The target was a BACON domain-containing protein from Segatella maculosa, possibly just one domain of it: MKTTSFFASAAKAAFALAAVVMMSATFTSCSKDSDDDNLPESKAQTVTLDDVEIKVEKSTLTNVGDNPHYYWLSLELEAGKEATTVLIALETSMHNGKQINLTEQKTKESDGWSVTVLKGSKWLFSGQEAKNDAYKFSSGTMKLNVNPATKDVEVKLTGGEITTPSGLFGDGKKHTLAISYKGTAEK

The starting design was a 68-residue minibinder: QKEFLKKFSPSQQEGIEKFDKKFAAQIEEVLNSENPDEVEEKILENLAPSQKKVFKPLLEYKKYLKSQ

In silico complex, binder last:
Amino acid sequence: MKTTSFFASAAKAAFALAAVVMMSATFTSCSKDSDDDNLPESKAQTVTLDDVEIKVEKSTLTNVGDNPHYYWLSLELEAGKEATTVLIALETSMHNGKQINLTEQKTKESDGWSVTVLKGSKWLFSGQEAKNDAYKFSSGTMKLNVNPATKDVEVKLTGGEITTPSGLFGDGKKHTLAISYKGTAEK
Amino acid sequence: QKEFLKKFSPSQQEGIEKFDKKFAAQIEEVLNSENPDEVEEKILENLAPSQKKVFKPLLEYKKYLKSQ
């Protein structure tokens, strides 16, 4: 087992991608115009990752596995050397329209929700509904609305904080996340 | 490569194409490991049930590509 390679390489790559600085200069003024959870209605849809507000470039909605209610919503944030992607998993039969407490996990055998952020192929963190202390948000709430027939999607996530152990599913660093997005997903 | 994909169901083919990027790091770790079965098992322990059903065909496809 090669656990050492999981830990080292992504941390340096994350710092080398300080091209986010260019994005933060563009987005900084937008984030100062509103309170914590109030985004301008007429502006581009965004994700705020580690205090950097980034426009969502596109979204996709994909049914996963054999569960007809289980979907991944992908928000692709930016072009660049290593694109940033937010992946949100949900079971529409359970999560649509619900206010989700990101700190609440459940012992269950179902798919559940999850929220994951990647830079390129590197997982920065992942939080989930299924009971596992390693993959748990320390704060935050999320509300999801997904219509698989029309591909209309809406995500509001506020106050997300999480540290995922360094390895294949996290980089071991504390991260913050907020999302405000409404659009029609591509296939 | 295209003909090998036809060995998978249409649902599996869609999963291979749509989730390649998400699992790229995990796939690479299995393919480069001296103990690939142990790494795969560890990865699967962290996947939701339906994600396992996507990951396994994807890994099989990637093993095929590496063997070419």

The site was a set of target strands bearing Tyr70, Trp72 and Trp123, bordered by loops carrying Val64, Asp66, Asp111, Leu168 and Phe169. The binder met it mainly with its second and fourth helices and the end of its third. All structures here were computed, and every effect on binding was estimated from those models, not measured. Each variant was compared with the baseline, the best design up to that point.

## Asparagine at 29

The replacement E29N ranked worse than the starting design. On the binder's second helix, Asn29 rested against target Leu168 as Glu29 had. However, binder Gln26 lost its packing on that leucine, and binder Asn46 its hydrogen bond to target Tyr135, suggesting that the change unsettled this edge of the interface.

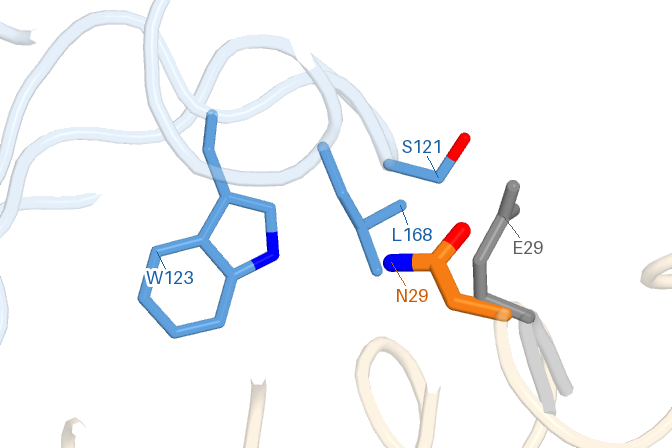
E29N near target Trp123 and Leu168, with the old binder overlaid on the new pose (old side chain gray, new one orange, target residues blue). Throughout, dashed lines are the polar contacts of just the one model drawn; the text counts only contacts that most of the models share.

## Tryptophan at 29

With E29W, predicted binding was much weaker. The large ring still lay against target Leu168, and the bond from binder Asn46 to target Tyr135 again disappeared. Touching the leucine was evidently not enough, though the contacts did not explain the size of the drop. Glu29 stayed.

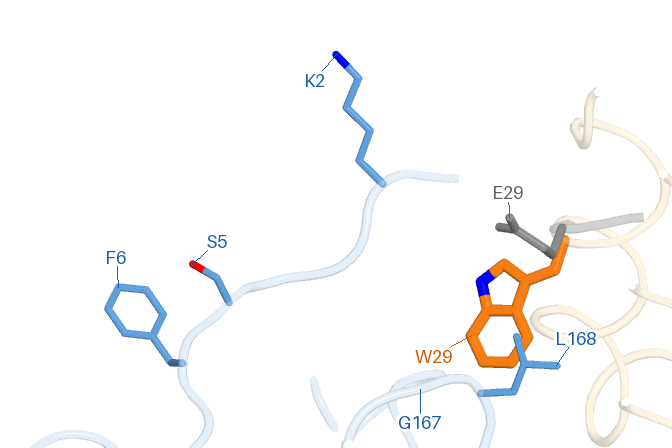
E29W with target Phe6, Gly167 and Leu168.

## Positions 21, 23 and 33

A variant combining K21V, F23W and S33E was inferior by the score. Binder Trp23 sat against target Trp72 and Trp123, just as Phe23 had. Position 21 only grazed the target before and after, and loop position 33 made no lasting contact. Nothing in these contacts singled out a cause, and none of the replacements was kept.

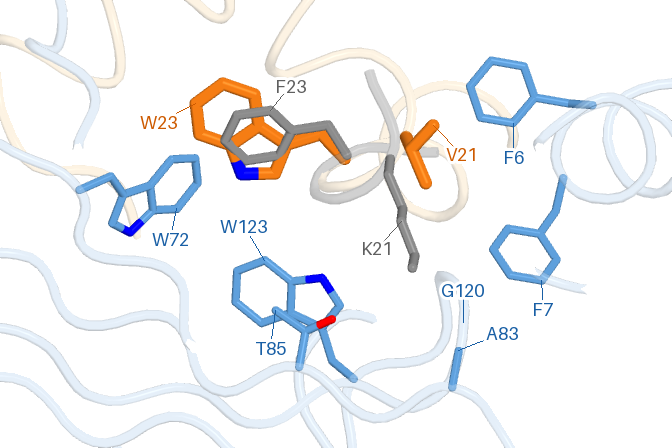
F23W and K21V with target Trp72, Ala83, Gly120 and Trp123.

## Asparagine at 19

F19N ranked far worse, and the complex could no longer be modelled with confidence. Binder Phe19, on the second helix, had covered target Thr62, Val64 and Trp72. A small polar amide is a poor substitute for a ring on such a greasy patch, so the loss of hydrophobic packing was the likely cause.

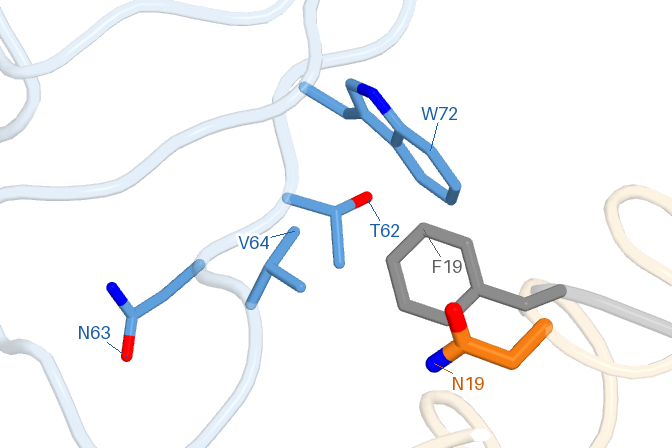
F19N overlaid on the earlier design's pose, beside target Thr62, Val64 and Trp72.

## Lysine at 50

The S50K variant was predicted to bind much more weakly and had no reliable placement on the target. Near the start of the fourth helix, binder Ser50 had nestled against target Val64 and Tyr70 and hydrogen-bonded to Asp111. Lysine might in principle pair with that aspartate, but its long side chain probably had too little room.

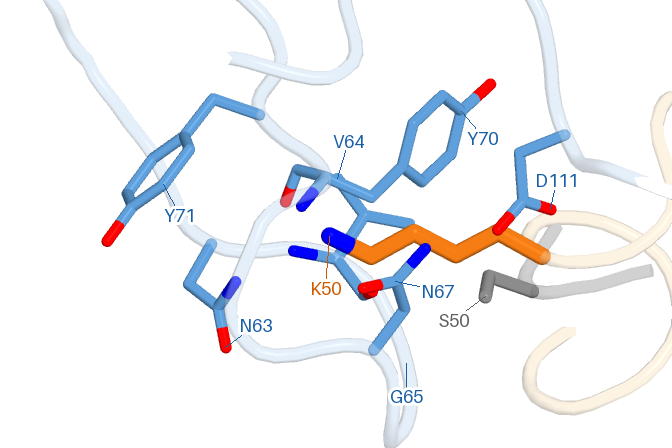
S50K overlaid on the earlier design's pose, among target Val64, Tyr70 and Asp111.

## Asparagine at 15

G15N ranked better and became the baseline. Binder Gly15, on the second helix, had made no consistent contact, whereas Asn15 hydrogen-bonded to the backbone of target Asn63 and Gly65. An amide can both donate and accept hydrogen bonds, which suits the exposed backbone where a strand runs into a loop. These new bonds plausibly accounted for the gain.

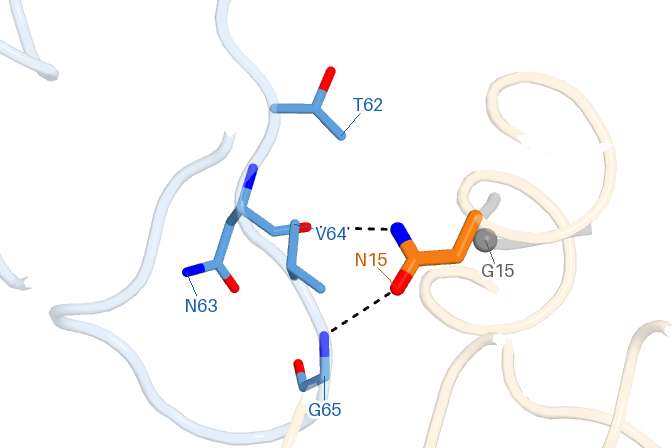
G15N beside target Thr62, Asn63, Val64 and Gly65.

## Histidine at 51

Predicted binding was weaker with Q51H. On the binder's fourth helix, His51 kept the packing on target Trp72 but lacked the glutamine's hydrogen bond to Tyr70. Binder Val54 gained some packing, while Pro49, Ser50 and Lys53 lost contacts with target Ser110, Asp111 and Asp66, respectively. The rigid ring may have been less able than glutamine to reach a polar partner.

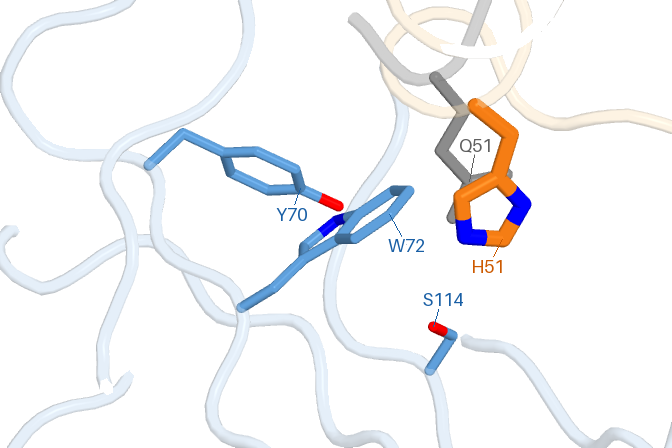
Q51H with target Tyr70, Trp72 and Ser114.

## Positions 15, 22 and 23

Together, N15W, K22Q and F23I ranked far worse, leaving the binder's position uncertain. All had been interface residues on its second helix. Asn15 had bonded to the target backbone, Phe23 had lain against target Trp72 and Trp123, and Lys22 had packed on target Leu87 and Leu118 while making a backbone hydrogen bond with Trp123. Any of the replacements, or their combination, could have been responsible.

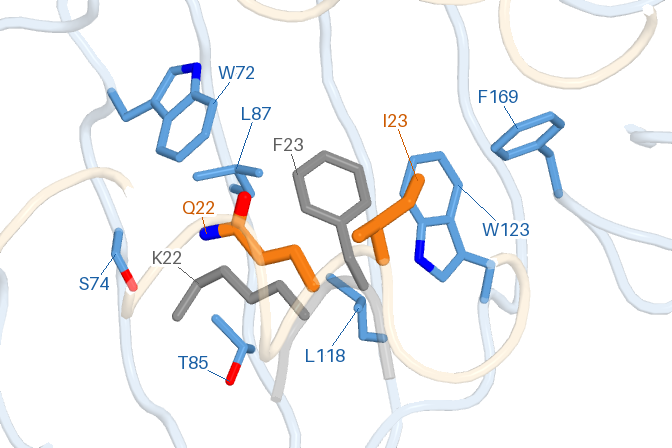
K22Q and F23I with target Trp72, Leu87, Leu118 and Trp123.

## Glutamine at 62

K62Q was superior by the score and joined G15N in the baseline. Neither lysine nor glutamine at this position on the binder's fourth helix held any contact with the target. Elsewhere, binder Ser9 gained a hydrogen bond to target Asp66, and Ser11 bonded to the backbone of Asn63 and Asp66. Binder Phe19 lost contact with target Val64, and Ala48 and Ser50 loosened their hold on Asp111. The effect appeared indirect, and the contacts did not show how it arose.

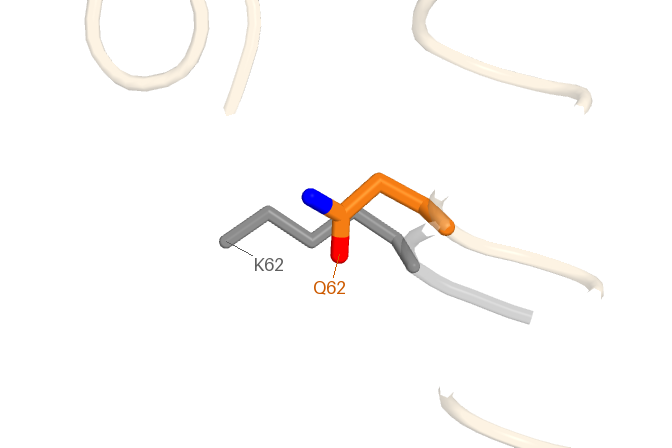
K62Q, with no target residue close enough to be drawn.

## Proline at 24

A24P ranked far worse. Binder Ala24 had only brushed target Ser121, and Pro24 pressed against it, but the whole binder moved. Its Ser50 regained bonds to target Asp111, while Ser9 and Ser11 lost theirs to Asn63 and Asp66. Proline lacks the backbone NH that a helix relies on, so it may have distorted the second helix, which carried much of the interface.

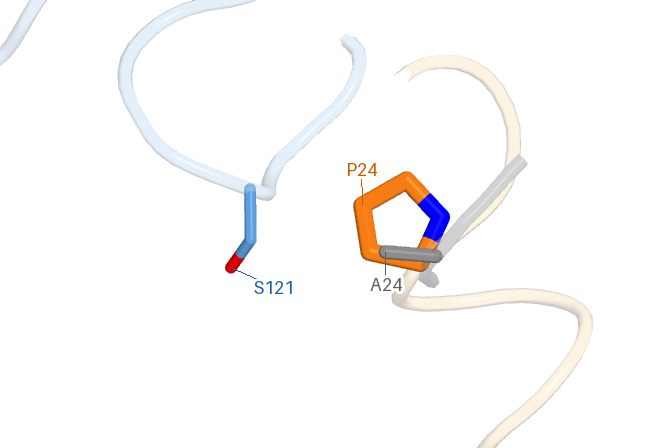
A24P near target Ser121, with the old binder overlaid on the new pose.

## Threonine at 26

The Q26T variant was predicted to bind far more weakly. From the second helix, binder Gln26 had hydrogen-bonded to the backbone of target Leu168 and packed on Leu168 and Phe169. Thr26 kept only the leucine packing, probably being too short for the rest. The binder shifted, trading the bonds of its Ser9 and Ser11 for links from Ser50 to target Asp111 and from Lys53 to Asp66.

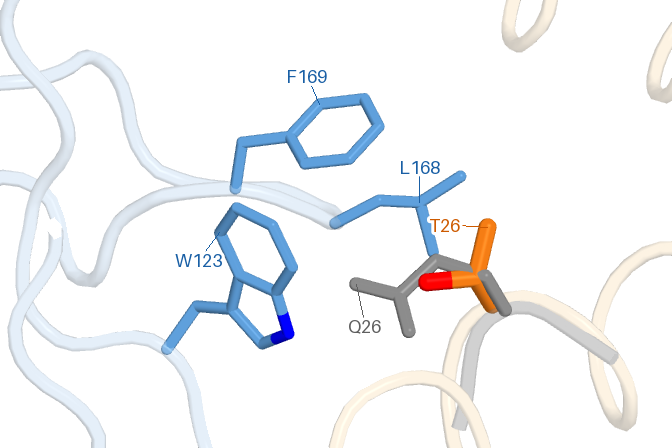
Q26T with target Trp123, Leu168 and Phe169.

## Positions 18, 47 and 50

The combination of K18R, L47S and S50A ranked better, and all three entered the baseline. Binder Arg18 preserved the lysine's packing and hydrogen bond with target Thr62, and also reached the backbone of Lys187. In the loop before the fourth helix, Ser47 largely gave up the leucine's packing on target Phe169. Ala50 stayed against target Tyr70 and Trp72, with a backbone hydrogen bond involving Tyr70 in place of the serine's bond to Trp72.

Nearby, binder Pro49 gained packing on target Tyr70, Gln51 a bond to Ser126, and Lys53 packing on Val64, although Ser11 let go of Asp66 and Val54 of Val64. Arginine's reach or a reseated fourth helix could each have helped, but no replacement was tested alone.

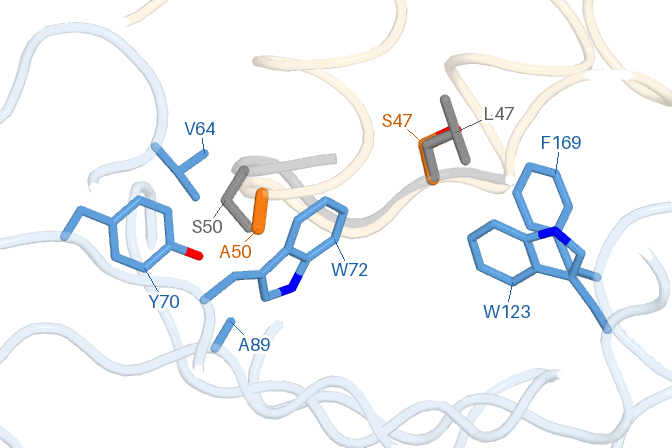
S50A and L47S with target Val64, Tyr70, Trp72 and Phe169.

## Isoleucine at 26

Q26I was inferior by the score. Binder Ile26 packed on target Trp123 as well as Leu168 and Phe169, but its side chain could not hydrogen-bond to the Leu168 backbone. Binder Asn46 and Gln51 also lost bonds to target Tyr135 and Thr116. Taken with the threonine result, this suggested that glutamine's long, polar reach mattered more than extra hydrophobic contact.

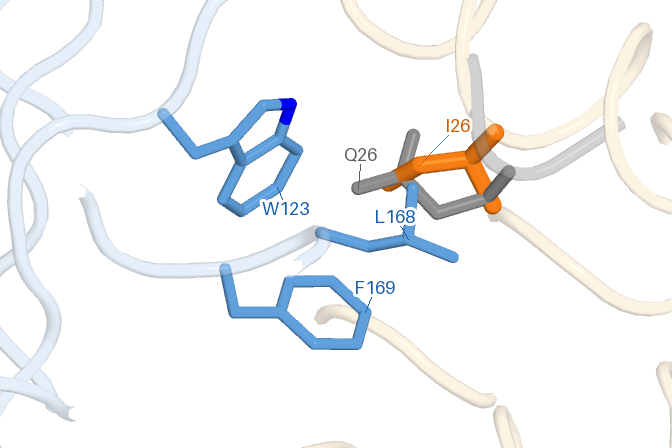
Q26I against target Trp123, Leu168 and Phe169.

## Threonine at 15

N15T gave weaker predicted binding. Binder Thr15 merely skimmed target Thr62 and Asn63, without asparagine's backbone bonds, and Ser9 and Ser11 lost hydrogen bonds along the same stretch. New contacts from binder Arg18 and Lys53 did not compensate. Polarity alone seemed insufficient, with the amide's shape and reach probably making the difference.

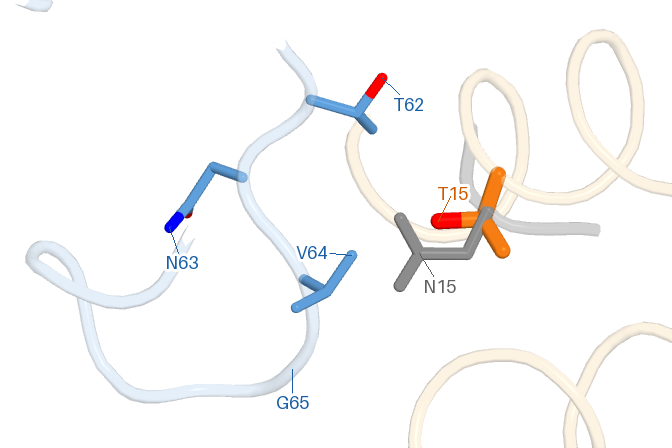
N15T beside target Thr62, Asn63 and Gly65.

## Phenylalanine at 51

The Q51F variant ranked worse. In this baseline, binder Gln51 packed on target Trp72 and Trp123 and hydrogen-bonded to Thr116 and Ser126. Phe51 lay against Trp123 and Phe169 and could make neither bond. Binder Phe19 and Phe23 gained packing on target Leu87, but Ser11 and Asn46 lost hydrogen bonds. As with histidine, a ring appeared to suit this aromatic and hydroxyl-lined spot less well than a flexible amide.

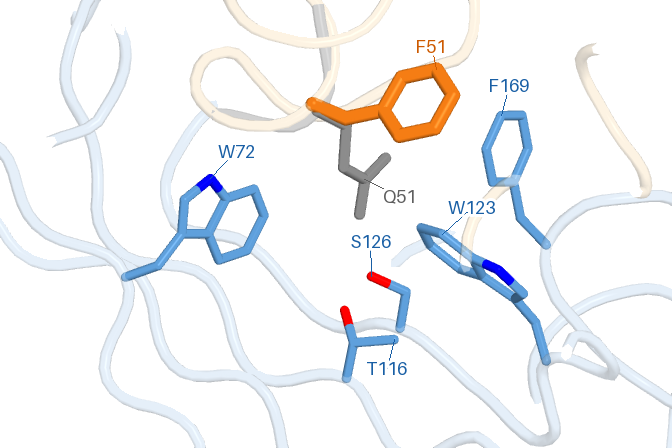
Q51F among target Trp72, Thr116, Trp123, Ser126 and Phe169.

## Positions 18, 26 and 50

With R18Y, Q26L and A50I, predicted binding was much weaker. Binder Tyr18 left target Thr62 and Lys187 for Ser74 and Glu76. Leu26 packed as isoleucine had, again without the bond to target Leu168, and the bulkier Ile50 touched target Val64, Tyr70 and Ala89 but lost the backbone bond with Tyr70. Binder Glu14 and Phe19 also came away from target Thr62. The blame could not be divided among the replacements.

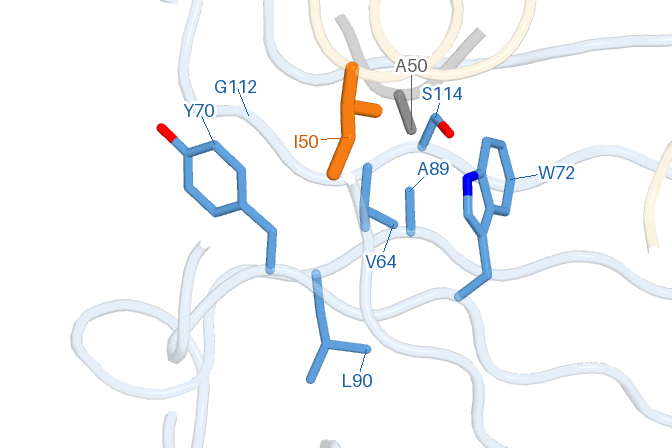
A50I with target Val64, Tyr70, Trp72 and Ala89.

## Positions 15, 26 and 29

A variant carrying N15Q, Q26L and E29V ranked far worse. The binder moved, and Gln15 scarcely met target Asn63 and Gly65, despite having the same amide as asparagine. Leu26 packed only on target Trp123, and Val29 hardly reached Leu168. Binder Ser9 and Lys22 lost contacts too. Loosening both ends of the second helix was a plausible explanation, though no single cause was isolated.

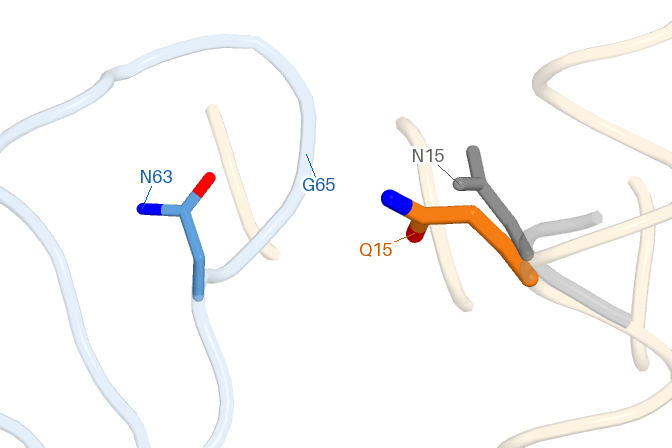
N15Q near target Asn63 and Gly65, with the old binder overlaid on the new pose.

## Tyrosine at 49

P49Y was far inferior by the score. At the start of the fourth helix, binder Tyr49 kept proline's packing on target Tyr70 and Ser110 and added Asp111. However, binder Ala50 lost its backbone bond with Tyr70, and Lys53 lost both its Tyr70 packing and its salt bridge to Asp111. Proline suits the first turn of a helix, and the larger ring may have pried its neighbors away.

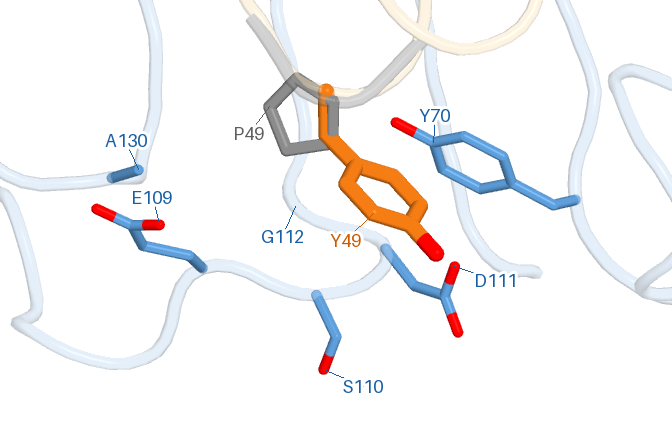
P49Y with target Tyr70, Ser110 and Asp111.

## What this target wants

The best design carried G15N, K18R, L47S, S50A and K62Q. It ranked far better than the start, and its interface was predicted with confidence.

Final sequence: QKEFLKKFSPSQQENIERFDKKFAAQIEEVLNSENPDEVEEKILENSAPAQKKVFKPLLEYQKYLKSQ

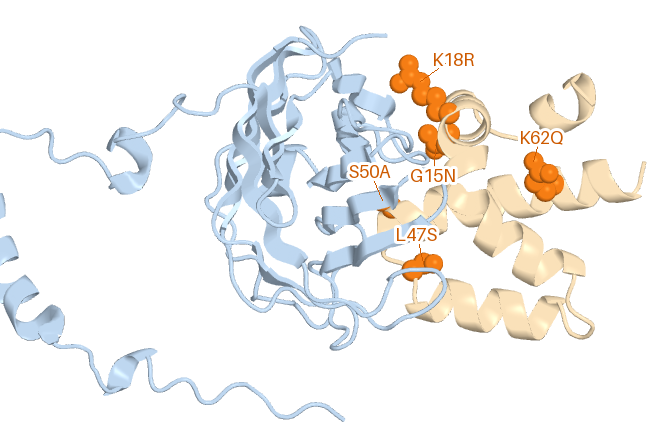
The final complex, with the target pale blue, the binder pale orange and side chains that differ from the start as orange spheres.

The predictions favored a hydrophobic center framed by well-placed polar groups. Binder Phe19 and Phe23 covered target Trp72, with Phe23 and Lys22 also meeting Trp123. Of these, only Phe19 was tested alone, and its result argued for keeping a large nonpolar side chain.

Around that center, the models preferred amides of the right length: binder Asn15 for the backbone of target Asn63 and Gly65, Gln26 for the backbone of Leu168, and Gln51 for the hydroxyls of Thr116 and Ser126. Glu29 outranked its substitutes beside target Leu168. On the fourth helix, compact residues at 49 and 50 suited the surface around target Tyr70. Arg18, Ser47 and Ala50 were supported only as a set, and Gln62 apparently helped from outside the interface.

The predictions argued against bulk at binder positions 49 and 50, proline within the second helix, and exchanging a hydrogen-bonding amide for extra hydrophobic packing.